Side-chain replacements in a nanobody modelled against a DUF4258 protein

We start with a nanobody of 114 residues, modelled with all three CDRs and part of its framework against strands and loops of a DUF4258 domain-containing protein from Actinomycetota. Every statement here about structure or binding comes from computation, not experiment. Residues are numbered sequentially along each chain, without an antibody numbering scheme.

The target sequence is: MESEPIILDSAHRHGVTDAAMLHALRYPVRHFVQDDAMTMFIGPDETGILVEVGVIEWHGVIAIAHAMRPARSKYLR

The starting nanobody is: QVQLVESGGGLVQAGGSLRLSCAASGSDSKIEAGGWYRQAPGKQRELVAAIIGDAYIKYADSVKGRFTLSRDNAKNTVYLQMNSLKPEDTAVYYCNVYAGRFYWGQGTQVTVSS

The target's W58 lies amid the binder's A33, A50, I52, N96 and F102. Next door, target H59 meets the binder's framework residues Y37 and L47. In CDR1, K30 and E32 engage the target's helical D9 and S10, while in CDR3, Y98 covers a hydrophobic patch and R101 forms a salt bridge with target D36.

Our first mutant is V97W/F102D, in the binder's CDR3. V97 has no steady contact with the target, while F102 rests on target I56 and W58. Predicted affinity decreases, and the complex cannot be modelled with confidence. Putting a charge against hydrophobic side chains is a plausible cause, but the two replacements are not separated here.

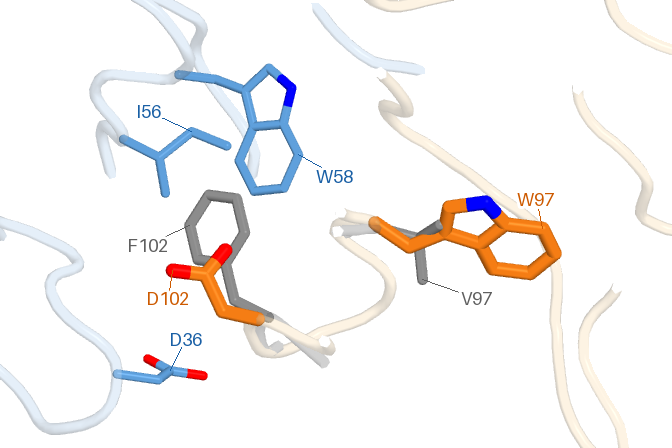
V97W/F102D near target D36, I56 and W58, with old side chains in gray, new ones in orange and target residues in blue. The close-ups each come from a single predicted structure, whose polar contacts are dashed; the text counts only contacts that most of the models share.

Next comes V97Y alone, at that same noncontacting position. The replacement is predicted to be neutral, so the starting design remains the running best. Tyrosine also makes no lasting contact, although the binder's I51 backbone gains a hydrogen bond to target W58. This side chain probably points away from the interface.

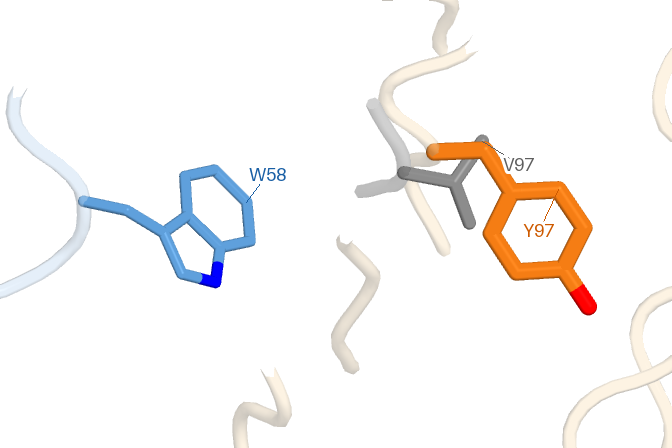
V97Y, shown with target W58.

In CDR2, Y56F removes the hydroxyl from a ring that leans on target V61. Predicted affinity is essentially unchanged. Phenylalanine touches target I6 as well as V61, and binder Y37 gains a hydrogen bond to target W58. The hydroxyl appears dispensable.

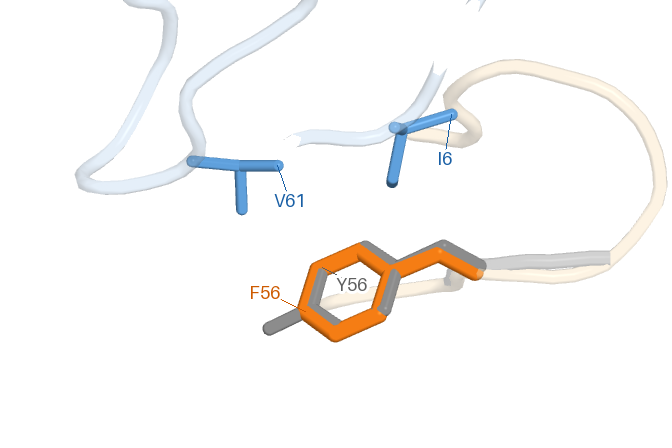
Y56F beside target I6 and V61.

G34P replaces a CDR1 glycine that only grazes target W58. The modelled interaction gets weaker, with no reliable placement of the binder. Proline restricts the backbone and removes its amide hydrogen, which may distort this segment.

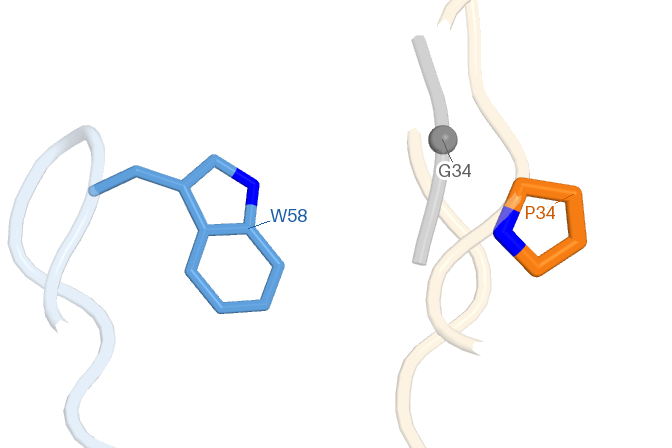
G34P next to target W58.

With K58R, we change a binder lysine that donates a hydrogen bond to the backbone of target H59. The prediction hardly moves. Arginine makes the same bond, and the link from the binder's I51 backbone to target W58 appears again. Either long, basic side chain seems adequate.

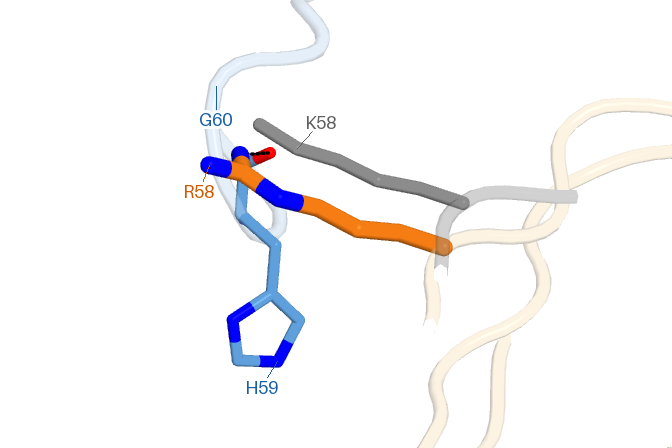
K58R alongside target H59 and G60.

Y98I puts a branched aliphatic group in place of the binder ring covering target L8, I56 and A65. This is predicted to weaken binding. No dependable pose emerges, but isoleucine is plausibly too short to span the patch.

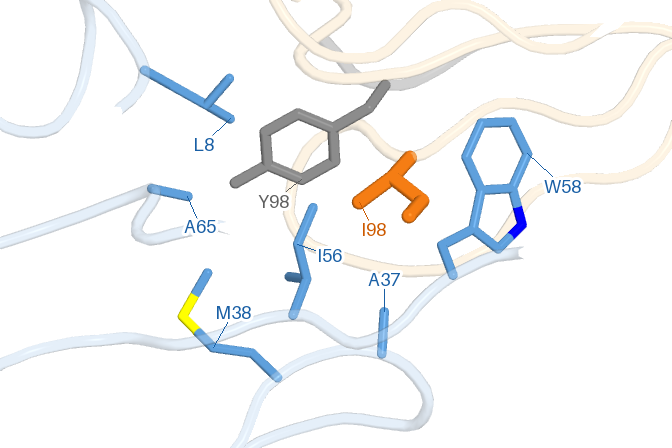
Y98I facing target L8, M38, I56 and A65.

A50R/Y98H changes that tyrosine together with a CDR2 alanine tucked against target W58 and H59. Predicted affinity decreases sharply, and the binder's position becomes uncertain. Arginine may crowd a space suited to a methyl group, and histidine may cover less of the patch, but we cannot apportion the loss.

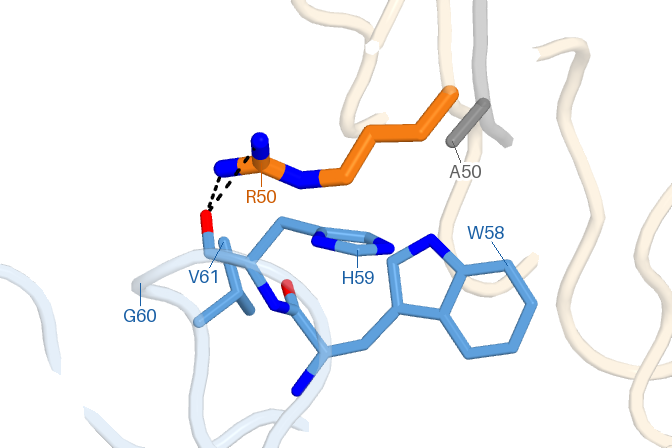
A50R near target W58, H59 and V61.

Now consider I52R, where the binder's isoleucine nestles among target W58, V61 and A63. The modelled interaction gets much weaker, and no trustworthy arrangement is found. A long, charged side chain is probably a poor match for this compact, nonpolar site.

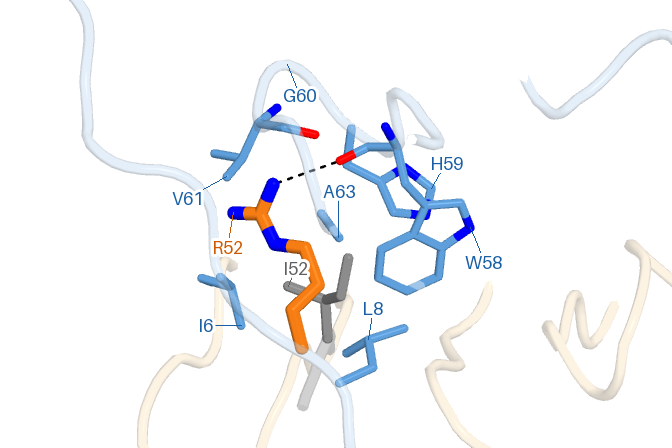
I52R among target I6, W58, V61 and A63.

N96Q adds a methylene to a CDR3 side chain lying against target W58. Predicted affinity increases, and this mutant becomes the running best. Glutamine keeps the packing and adds a hydrogen bond to W58, as does binder Y37. The extra length likely brings the amide within bonding reach.

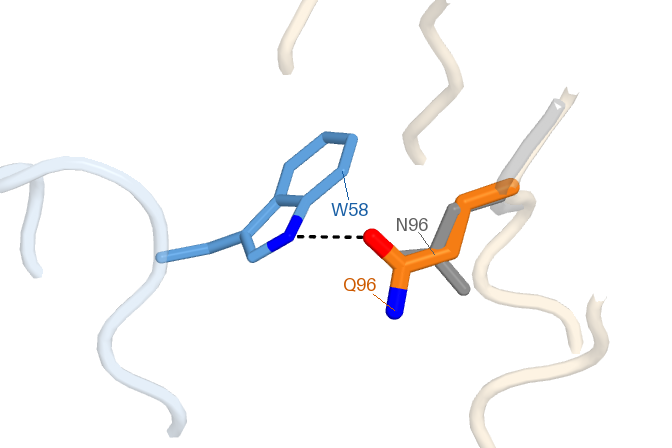
N96Q against target W58.

On that background, I52F enlarges the binder residue that now contacts target I6, W58 and V61. It is predicted to be deleterious. Phenylalanine keeps those partners, but binder E32 loses its hydrogen bond to the side chain of target S10. Taken with the arginine result, this suggests that size and shape matter here, since a larger group may nudge the binder out of position.

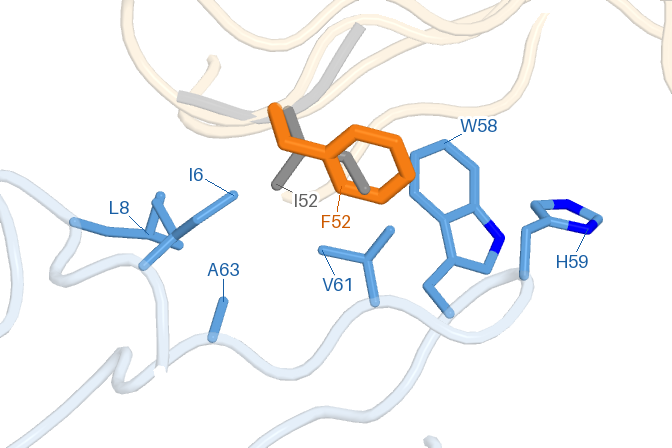
I52F surrounded by target I6, W58 and V61.

E32Y replaces a binder glutamate that packs against target L8 and S10 and hydrogen bonds to the S10 side chain and the backbone of D9 and S10. It also sits near the like charge of D9. The replacement is predicted to weaken binding. Tyrosine lies against D9 and S10 without those bonds, and binder K30 loses its salt bridge to D9. Apparently the carboxylate's bonds outweigh any repulsion.

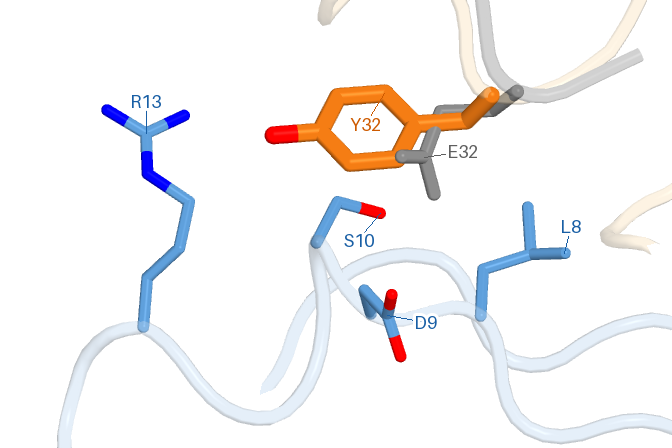
E32Y by target L8, D9 and S10.

Q96P exchanges the binder glutamine that both touches and hydrogen bonds to target W58. Predicted affinity decreases. Proline still touches the ring, but the hydrogen bonds from positions 96 and 37 to it disappear, and binder A50 shifts its packing from W58 to H59. New contacts, from the binder's G34 backbone to W58 and from K30 to D9, do not compensate. This supports a role for the amide, although proline may also strain the backbone.

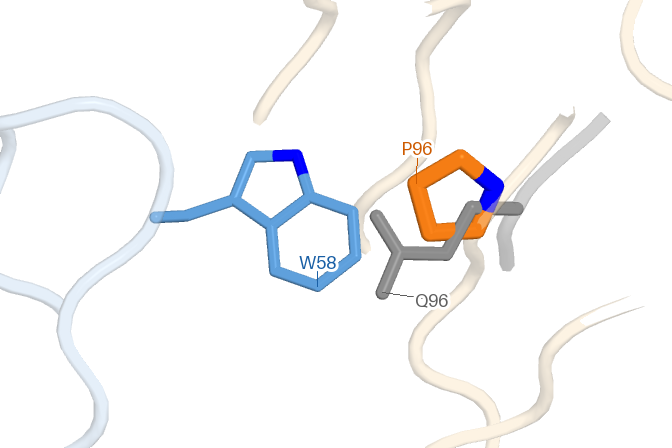
Q96P, shown with target W58.

We then take Y98H by itself. In the running best, this binder tyrosine rests on target I56 and A65. The modelled interaction gets weaker. Histidine keeps I56 but loses A65, so a smaller, more polar ring seems insufficient.

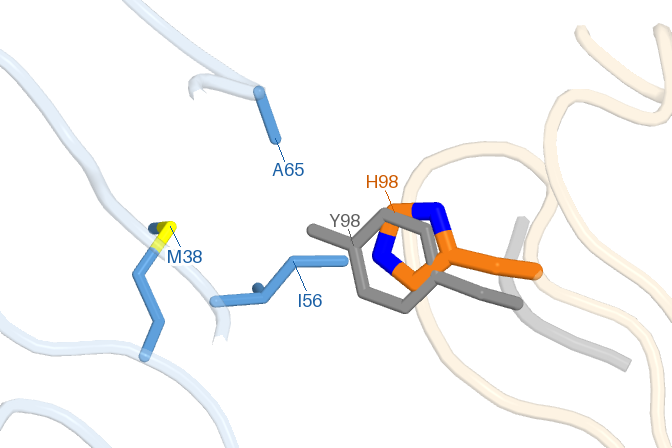
Y98H opposite target M38, I56 and A65.

Y98L offers those same target residues, I56 and A65, a leucine. Predicted affinity decreases relative to the running best. Leucine only brushes L8, I56 and A65. As with isoleucine, being hydrophobic apparently does not make up for lost reach.

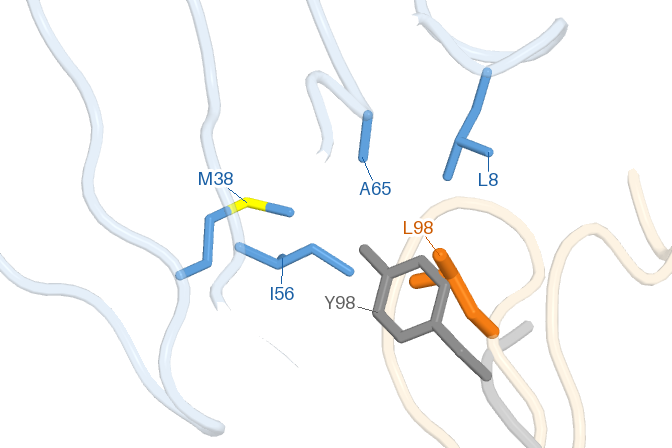
Y98L near target L8, I56 and A65.

Back in CDR2, Y56W enlarges the ring that now lies on target I6 and V61. This is predicted to be beneficial, and N96Q/Y56W becomes the running best. The main partners stay the same, so the contacts alone do not explain the gain. Given that phenylalanine is neutral, the broader indole may simply cover them more fully.

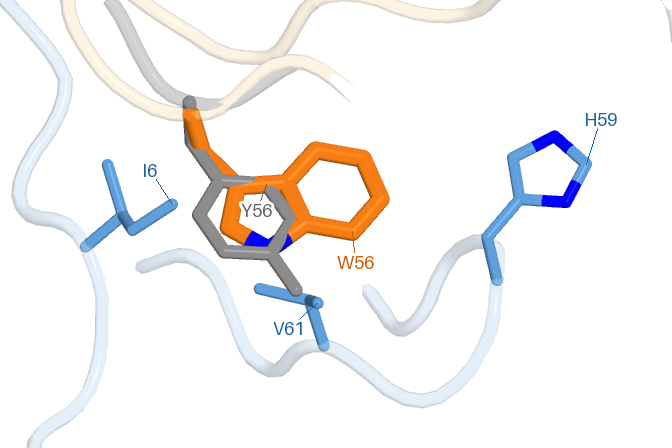
Y56W with target I6, H59 and V61.

G53A/Y98W pairs a change at a CDR2 glycine that skims target L8 with one at the tyrosine currently touching target L8, I56 and A65. The modelled interaction gets stronger, and both replacements join the running best. Tryptophan keeps I56 and A65 and trades L8 for M38. Alanine lightly touches target I6 and L8, and binder A55 now packs against I6. A larger ring helping would fit the losses with smaller residues at position 98, but neither replacement is tested alone.

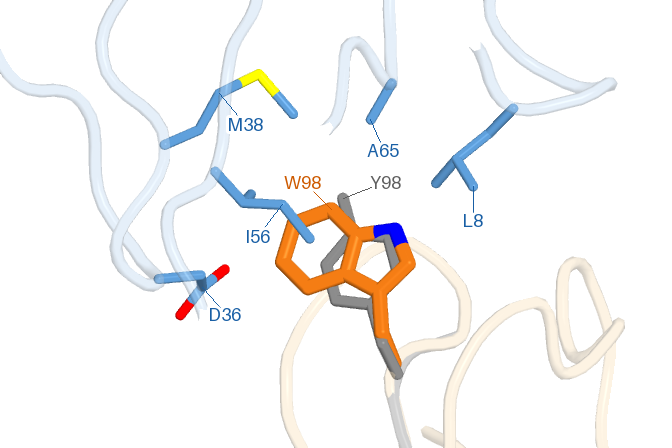
Y98W over target M38, I56 and A65.

E32Y/R101G removes the binder glutamate bonded to target D9 and S10, along with the arginine resting on target D36. The pair is predicted to weaken binding. Tyrosine touches L8, D9 and S10 without hydrogen bonding, and glycine makes no stable contact. Since E32Y is unfavorable alone on an earlier background, it could account for the loss, leaving the contribution of R101 unresolved.

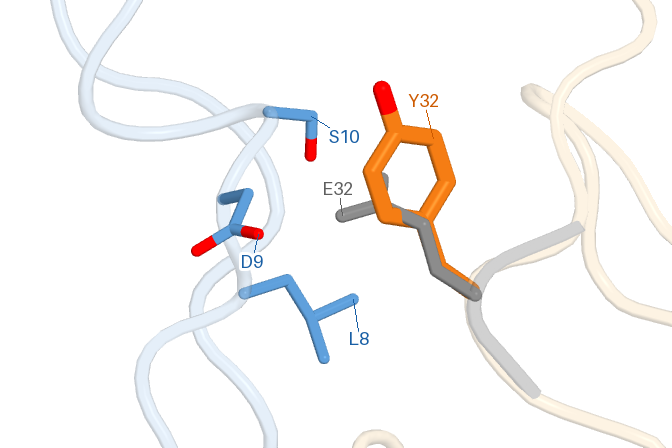
E32Y against target L8, D9 and S10.

The best design overall is therefore G53A/Y56W/N96Q/Y98W. Its interface is modelled with confidence, and its predicted binding is far stronger than that of the starting nanobody.

Its sequence is: QVQLVESGGGLVQAGGSLRLSCAASGSDSKIEAGGWYRQAPGKQRELVAAIIADAWIKYADSVKGRFTLSRDNAKNTVYLQMNSLKPEDTAVYYCQVWAGRFYWGQGTQVTVSS

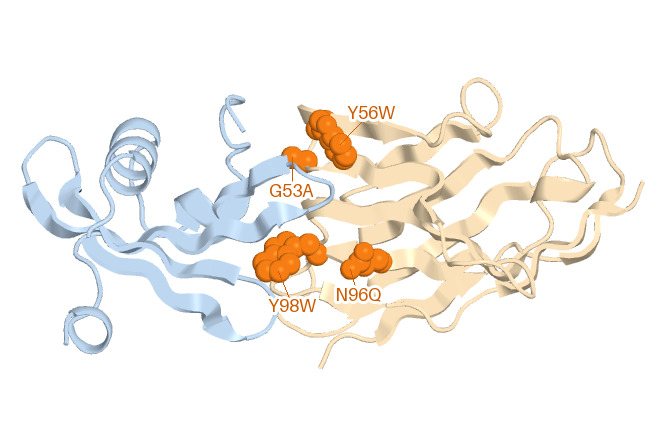
The whole final complex, with the target in pale blue, the binder in pale orange and the side chains that differ from the start as orange spheres.

So what does this target want? The predictions favor close packing around its W58, with a binder glutamine at 96 to add a hydrogen bond and a compact, hydrophobic isoleucine at 52. They favor large aromatics on either side: tryptophan at binder position 56, over target I6 and V61, and tyrosine or tryptophan at 98, over target I56 and A65. The tryptophan at 98 is supported only in company with alanine at 53. At the target's D9 and S10, they favor keeping the hydrogen-bonding glutamate at binder position 32.

The final model also retains the binder's A33, A50 and F102 against target W58, Y37 and L47 against H59, and R101 against D36, though none of these is tested individually. Binder position 58 accepts lysine or arginine, and 97 accepts valine or tyrosine, with little predicted difference. The predictions argue against proline at 34 or 96, smaller side chains at 98, bulk or positive charge at 52, and tyrosine at 32. Less certainly, because the evidence comes from paired replacements, they also discourage charged residues at 50 and 102.